A glutamate in a loop of the target lies at the centre of this site, with antibody side chains gathered around it and hydrogen bonds reaching its backbone. The target is a ribosomal L7Ae/L30e/S12e/Gadd45 family protein from a Candidatus Woesearchaeota archaeon, and the binder is an antibody Fv. Every structure and binding outcome described here is a computed prediction, and none has been measured.

Target sequence: MSETTDIRKTIRDKKVYYGADITLKMIKTGSAHEVFVASNCPERIKRDLRRNCQIANTKLNELEENNEELGNICKKPFSVSVLCY

Starting antibody: VH: QVQLVQSGAEVKKPGASVKVSCKASGYNFTNSAIHWVRQAPGQGLEWIGKIALFFLSIHFNQKFEDRATLTVDRSTSTVYMELSSLRSEDTAVYYCAKARNGILDYWGQGTTVTVSS VL: DIQMTQSPSSLSASVGDRVTITCRTSGNIDGGLAWYQQKPGKAPKLLIYNDDNLADAVPSRFSGSGSGTDYTLTISSLQPEDFATYYCQHHGGASLTFGGGTKVEIK

This is the structural model for those sequences.
């Protein structure tokens, strides 16, 4: 059993950070509340996210939406592979 | 135990539509995707499309974009694939498959759709 | 779109043979290749994911390897239950394509 976070609400209500590098930094500093990763994000990056989120006890959502779909959901003119808030 | 159960075989005439169901159980349905793959007699596997269930994002193989529809009933954990304007070359076994990170790790039993006059 | 070319399209082999099947991609991929086994009348079964990881309950005689545009599935010692058709698939893209398949037949 898990809770589903509506990213559309989150984008409206919170500052969202895009990109693997800033997300990993925010996980390591305890600043990331929740992380989302697109299905076609490179496996090396996904492994890093899993390891760091486990250590930091940060919720990680591994989506089946791809980076184009996630970008559209976030209403960005670019593809989004990783985001956090 | 992951299980995908599909609806039964269909016989259709050209120009009709078919709607195949895929009921999922034994895993977190919301955090997954259902893909549809078909196989014509004696042929290889052909990807039709997917529905990613976290945000209900749908993507189709370009070949099927104008004829295929995916819908979901979250209350029954069931995905439906509808293919319209059927032709004889649409005769195939239609599979649903559960994805995780794009990996089709569990497959339904298949639904035979026969399109003949 | 990434196209997948499997070779050979078919092969004949004896029990105990080492069998190698190749999947070539139309452009470099950053991994994300899967292999499936299909027997007549049955749904495909996942064998290998992320290039070289064995799926649950898959015998260790199966292995995957490759990088860039060239990927292989190897069966180190062919068993009677391994006579089937094998498909590669790239699972890291937005759209999915399968290779054309390789039928492994008894010699």
């Amino acid at each position: 059993m898990s809770e589903t976070t509506d990213i559309r609400k989150t984008i409206r209500d919170k500052k969202v950070y895009y990109g693997a590098d800033i997300t990993l930094k925010m996980i390591k500093t305890g600043s990331a509340h929740e992380v989302f990763v697109a299905s076609n994000c490179p496996e090396r990056i996904k492994r890093d996210l899993r390891r760091n989120c486990q250590i930091a006890n940060t919720k990680l959502n591994e989506l089946e939406e791809n980076n184009e779909e996630l970008g559209n959901i976030c209403k960005k003119p670019f593809s989004v592979s990783v985001l956090c808030y | 135990q992951v299980q995908l159960v599909q609806s039964g075989a269909e016989v259709k005439k050209p120009g009709a539509s078919v709607k195949v169901s895929c009921k999922a159980s034994g895993y977190n349905f919301t955090n997954s995707a259902i893909h549809w793959v078909r196989q014509a007699p004696g042929q290889g596997l052909e990807w039709i499309g997917k529905i990613a269930l976290f945000f209900l994002s749908i993507h189709f193989n370009q070949k099927f974009e104008d004829r295929a529809t995916l819908t979901v009933d979250r209350s029954t954990s069931t995905v439906y694939m509808e293919l319209s304007s059927l032709r004889s070359e649409d005769t195939a076994v239609y599979y649903c498959a559960k994805a995780r990170n794009g990996i089709l790790d569990y497959w339904g039993q298949g639904t035979t759709v026969t399109v003949s006059s | 779109d990434i196209q997948m070319t499997q070779s050979p399209s078919s092969l004949s082999a004896s029990v105990g043979d080492r069998v190698t099947i190749t999947c070539r991609t139309s452009g470099n991929i950053d991994g994300g290749l899967a292999w499936y086994q299909q027997k007549p009348g049955k749904a495909p079964k996942l064998l290998i994911y992320n290039d070289d990881n064995l799926a649950d309950a898959v015998p260790s005689r199966f292995s995957g390897s490759g990088s860039g545009t060239d990927y292989t599935l190897t069966i180190s010692s062919l068993q009677p239950e391994d006579f089937a058709t094998y498909y590669c698939q790239h699972h890291g893209g937005a759209s999915l394509t399968f290779g054309g398949g390789t039928k492994v037949e008894i010699k």

Numbering runs sequentially along each chain. Antibody residues carry the prefix VH or VL, and residues without a prefix belong to the target.

The central glutamate is E64. At the outset, VH A33 and VH A52 rest against it, while VH K50, VH N101 and VH G102 form hydrogen bonds with it. Nearby, VH F55 covers I7, L63, E65 and I73, and VL D30 pairs with R44. Each step edits the current lead, the best design so far, and is judged against it.

## Step 1: VH L53E, VH N101V and VL N50T

The interaction made by this variant is predicted to lose a great deal of strength against the current lead. VH N101, in CDR-H3, hydrogen-bonds to K46 and E62, which a valine side chain cannot do. VH L53 only grazes E65, but a glutamate there could bring like charges together, and VL N50T alters a contact with E43. The variant cannot be placed reliably on the target, and the loss cannot be assigned to any one edit.

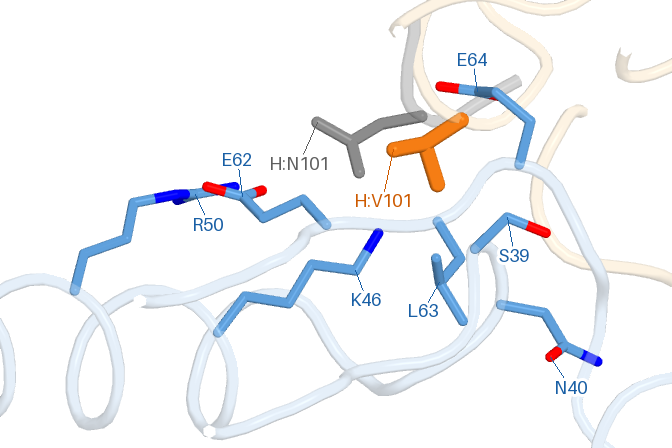
VH N101V laid onto the earlier design's pose near K46, E62 and E64, with the old side chain gray, the new one orange and the target's residues blue. Each close-up shows one of several predicted models, with close polar atoms joined by dashes; the discussion ignores those that don't recur across predictions.

## Step 2: VH A33L

For the VH A33L variant, predicted affinity falls sharply relative to the current lead. The alanine, in CDR-H1, sets its methyl group against E64. With leucine, no dependable arrangement of the complex emerges. The likely reason is that a bulky hydrocarbon crowds a glutamate already closely surrounded by the antibody.

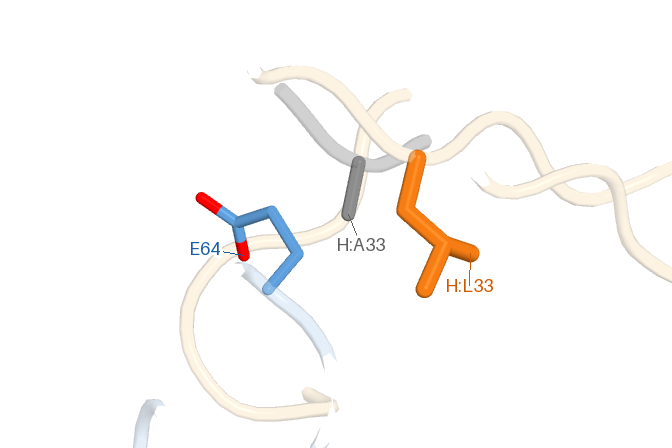
VH A33L beside the target's E64.

## Step 3: VH N31V, VH R100P and VH N101S

In this binder, the three edits together reduce predicted binding. VH N31 and VH R100 make only glancing contact with E64, so the most evident cost is at VH 101, where serine may be too short to reach K46 and E62. Proline could also reshape CDR-H3. The variant's position on the target is uncertain, leaving both explanations open.

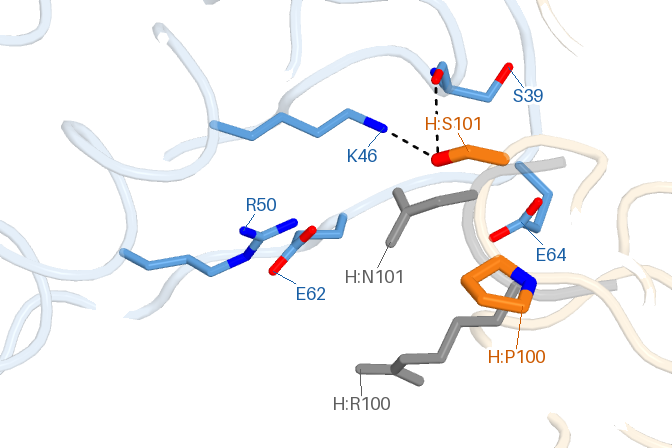
VH N101S and VH R100P, shown with K46, E62 and E64 of the target.

## Step 4: VH S57R and VL D30M

Against the target, this form is expected to perform worse than the current lead. VH S57, in CDR-H2, hydrogen-bonds to E65, and VL D30, in CDR-L1, forms a salt bridge with R44. Methionine cannot keep that bridge, and arginine, though opposite in charge to E65, may be too long to replace serine. Without a trustworthy model of the complex, the two effects cannot be separated.

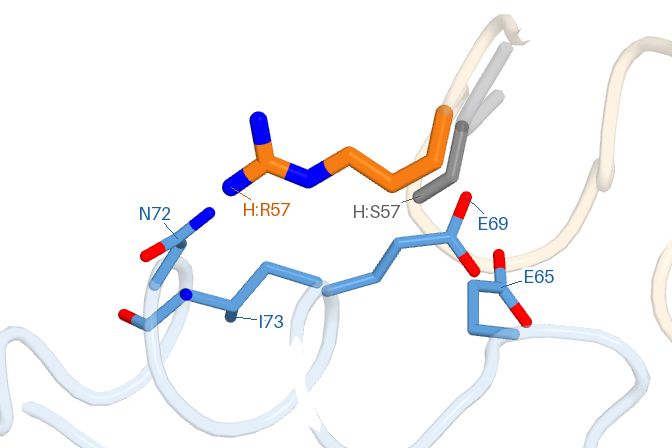
VH S57R with the target's E65, E69, N72 and I73.

## Step 5: VH N31R

The VH N31R variant is predicted to bind the target better, and it becomes the current lead. The asparagine in CDR-H1 skims E64, and the arginine is only marginally in touch with N61 and E64. Elsewhere, VH F55 gains a contact with R8. These small differences do not clearly explain the gain, though added positive charge may suit so acidic a neighbourhood.

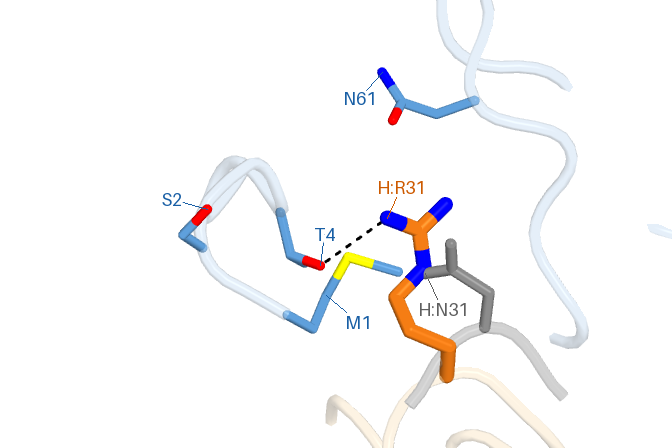
VH N31R near M1, S2, T4 and N61 of the target.

## Step 6: VH N101Q and VL A94S

The modelled interaction of this variant gains strength over the current lead, and both edits are carried forward. Glutamine at VH 101 keeps the hydrogen bond to K46 and the main-chain bond to E64. Where asparagine bonded to the side chain of E62, glutamine lies along that residue and bonds to the backbone of E62 and L63. Its extra methylene group plausibly lets the amide reach farther.

VL S94, in CDR-L3, remains on the fringe near N40 and N66, much as alanine was. VL D30 also acquires a backbone-to-backbone hydrogen bond with E43. The contacts point toward the glutamine, but this step alone cannot divide the credit.

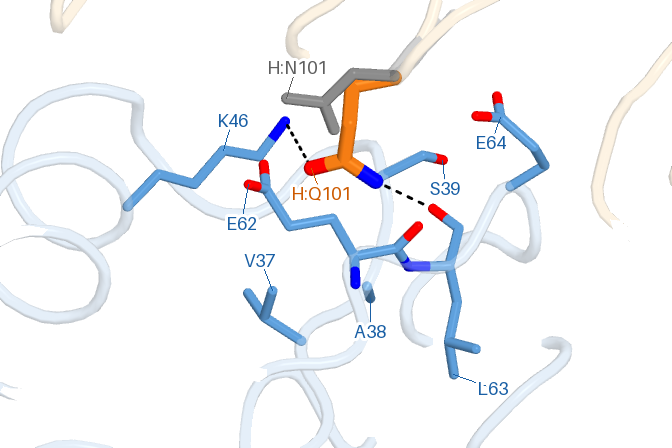
VH N101Q among the target's K46, E62, L63 and E64.

## Step 7: VH F55Y, VL D30K and VL N50R

For this variant, predicted affinity rises greatly, and it takes over as the current lead with all three edits. Tyrosine at VH 55, in CDR-H2, keeps the ring against I7, R8, E65 and I73. It adds a hydrogen bond to the backbone of I7, while the main-chain bond to E65 disappears.

In CDR-L2, VL N50 had hydrogen-bonded to E43. The arginine instead forms salt bridges with E43 and E62, at the price of lying close to the target's own positively charged R50. VL K30 gives up the salt bridge with R44 but retains the contact with P42 and the backbone bond with E43. VL S94 now hydrogen-bonds to N40 and touches N66, while VH A52 loses touch with E65. The gain belongs to the edits as a set.

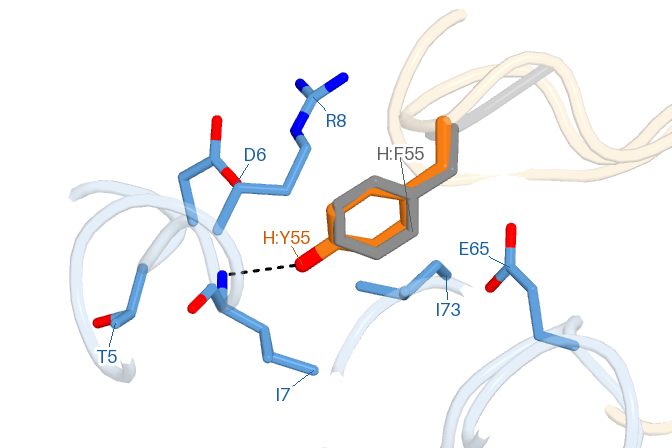
VH F55Y with I7, R8, E65 and I73 of the target.

## Step 8: VH Y55F

In this binder, the reversion VH Y55F greatly reduces predicted binding. Phenylalanine still lies against I7, E65 and I73, and it recovers the main-chain bond to E65, but it loses the R8 contact and the hydrogen bond to I7. The contact of VH F54 with D6 and the salt bridge from VL R50 to E62 go as well.

The two residues differ only by a hydroxyl, so this comparison isolates its value in the current lead. By tying the ring to the target's backbone, it probably helps set the position of the wider interface.

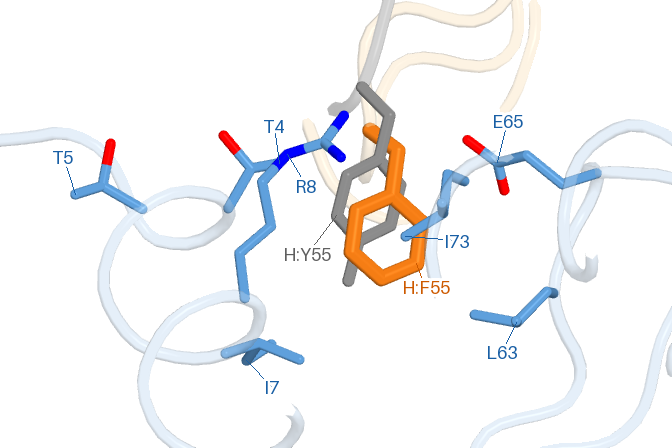
VH Y55F shown with the target's I7, R8, L63, E65 and I73.

## Step 9: VH Q101N

Against the target, the VH Q101N form is computed to perform worse than the current lead. Asparagine maintains the hydrogen bonds with K46, L63 and E64, but no longer rests against E62. VL K30 also comes close to the like charge of R44. With the hydrogen bonds preserved, glutamine's advantage appears to lie in its length and snugger fit, which supports a role for it in step 6.

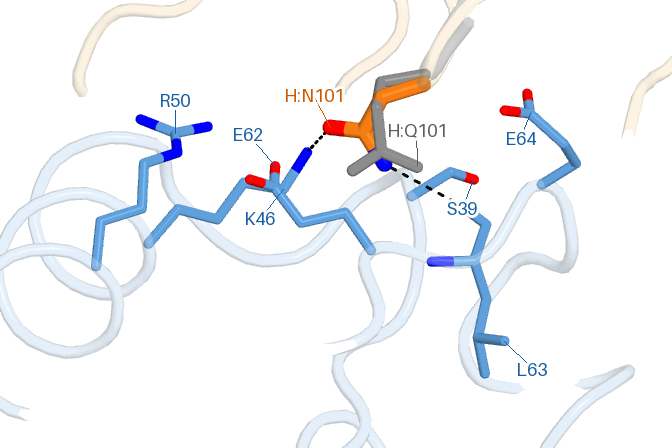
VH Q101N near K46, E62, L63 and E64 of the target.

## Step 10: VH S57F

The VH S57F variant is expected to bind the target less well than the current lead. Serine sits against E65 and E69 and hydrogen-bonds to E65. Phenylalanine leaves E65 and spreads over E69, N72 and I73. The new surface contact apparently does not repay the loss of a well-placed hydrogen bond to a charged group.

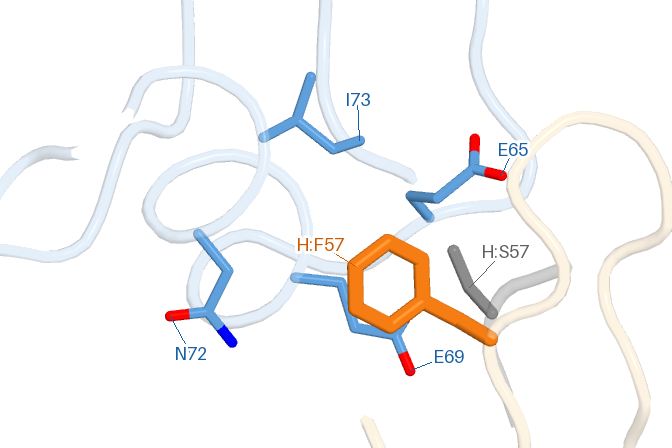
VH S57F beside the target's E65, E69, N72 and I73.

## Step 11: VH S57Q, VH I58L and VL R50D

The interaction made by this variant is predicted to be far weaker than that of the current lead. Aspartate at VL 50 would face E43 and E62, turning attraction into repulsion. Glutamine at VH 57 may overshoot the serine's bond to E65, while VH I58 has little contact to lose, merely brushing E69. Charge reversal is a plausible cause, but the edits come together and the complex is too uncertain to inspect.

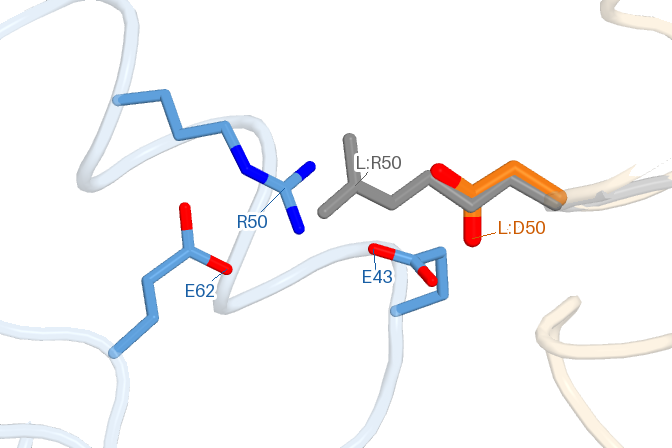
VL R50D laid onto the earlier design's pose, with E43, R50 and E62 of the target.

## Step 12: VL R50H

For the VL R50H variant, modelled affinity falls below that of the current lead. Histidine hydrogen-bonds to E43 and, through its main chain, to R47, but both of arginine's salt bridges are gone. Shorter and mostly uncharged at neutral pH, it is poorly suited to spanning E43 and E62. Those bridges seem to be worth more than relief from the like charge of the target's R50.

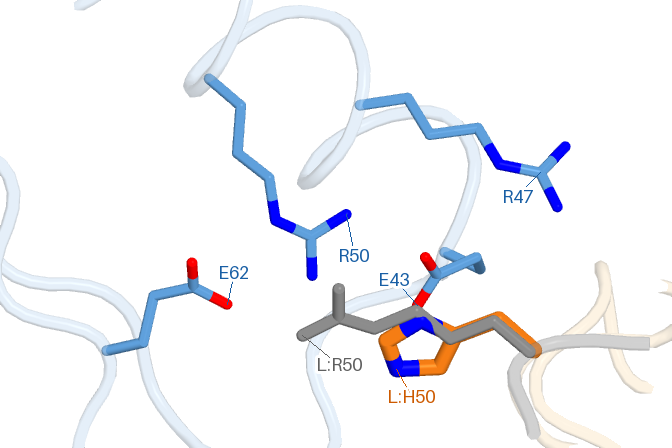
VL R50H among the target's E43, R47, R50 and E62.

## Step 13: VH Y55H and VH S57R

In this binder, the paired edits severely reduce predicted binding. Histidine is aromatic and can form hydrogen bonds, but it lacks the reach of tyrosine toward the backbone of I7. Arginine again displaces the small serine beside E65. Either edit could be responsible, and no credible placement on the target is available to show which.

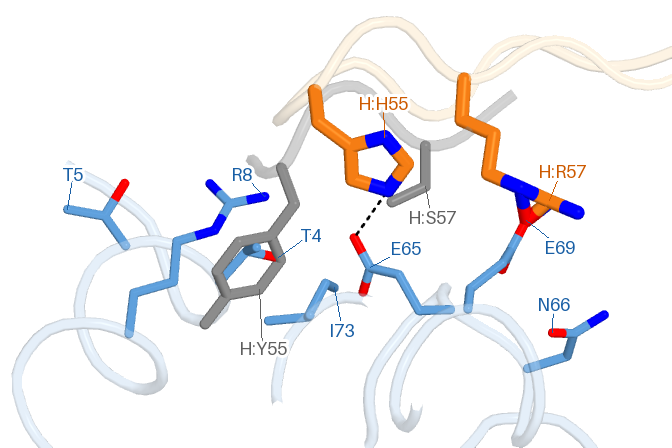
VH Y55H and VH S57R, shown with R8, E65, E69 and I73 of the target.

## Step 14: VH A52L and VL R50N

Against the target, this form is predicted to perform far worse than the current lead. Asparagine at VL 50 hardly reaches E43 and makes no salt bridges. Leucine at VH 52 extends the alanine's contact with E64 to E65, but VH K50 loses its bond to the E64 backbone and VH S57 comes away from E65. New hydrogen bonds from VH H59 to E69 and from VL S94 to N66 do not compensate. The leucine may wedge CDR-H2 out of place, though its effect is not separated from the loss of arginine.

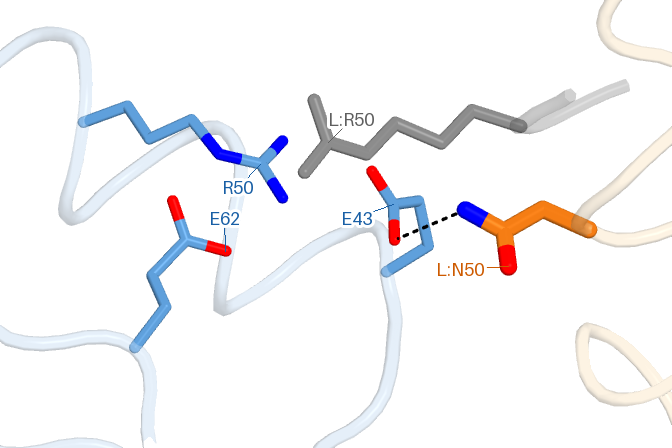
VL R50N with the target's E43, R50 and E62.

## Step 15: VH I58Q

The VH I58Q variant is expected to bind the target about as well as the current lead, and the edit is not carried forward. Isoleucine and glutamine alike make only faint contact with E69. This CDR-H2 position probably lies too far toward the edge for the change in polarity to matter.

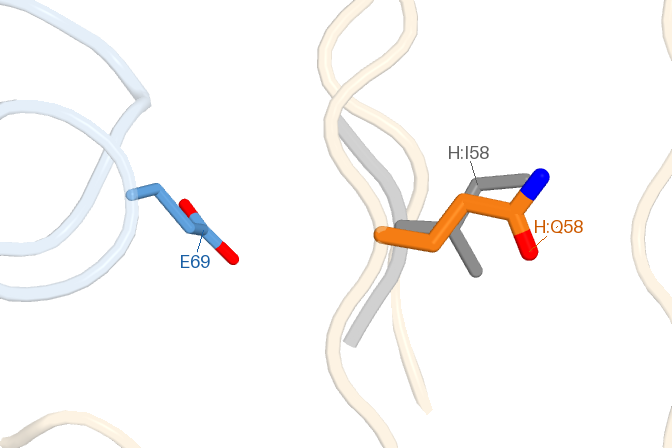
VH I58Q near the target's E69.

## What the target favors

The best design overall is the one from step 7, predicted to bind far better than the starting antibody and modelled with a confident interface. It carries VH N31R, VH F55Y, VH N101Q, VL D30K, VL N50R and VL A94S.

Final antibody: VH: QVQLVQSGAEVKKPGASVKVSCKASGYNFTRSAIHWVRQAPGQGLEWIGKIALFYLSIHFNQKFEDRATLTVDRSTSTVYMELSSLRSEDTAVYYCAKARQGILDYWGQGTTVTVSS VL: DIQMTQSPSSLSASVGDRVTITCRTSGNIKGGLAWYQQKPGKAPKLLIYRDDNLADAVPSRFSGSGSGTDYTLTISSLQPEDFATYYCQHHGGSSLTFGGGTKVEIK

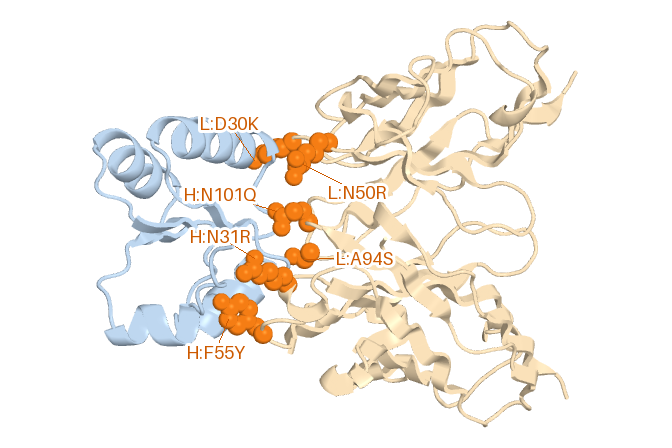
The whole final complex, with the target pale blue, the binder pale orange and the side chains that differ from the start as orange spheres.

The predictions favor a binder that combines close fit with hydrogen bonds to the target's backbone. VH 55 calls for tyrosine, its ring against I7, R8, E65 and I73 and its hydroxyl within reach of the I7 main chain. VH 101 prefers glutamine, long enough to lie along E62 while bonding to K46 and L63. VL 50 prefers arginine, which bridges E43 and E62, and VH 57 does best as a serine bonded to E65.

Around E64, the predictions favor alanine at VH 33 and, less certainly, at VH 52. VH K50, never edited, binds the E64 backbone and pairs with E69. Arginine helps at VH 31, where it reaches S2 and T4 in the final model. VL K30 and VL S94 contribute contacts, but their individual worth is untested, and VH 58 tolerates glutamine.

The changes to avoid are added bulk beside E64 and E65, a shorter side chain at VH 101, loss of the hydroxyl at VH 55, and loss or reversal of the positive charge at VL 50.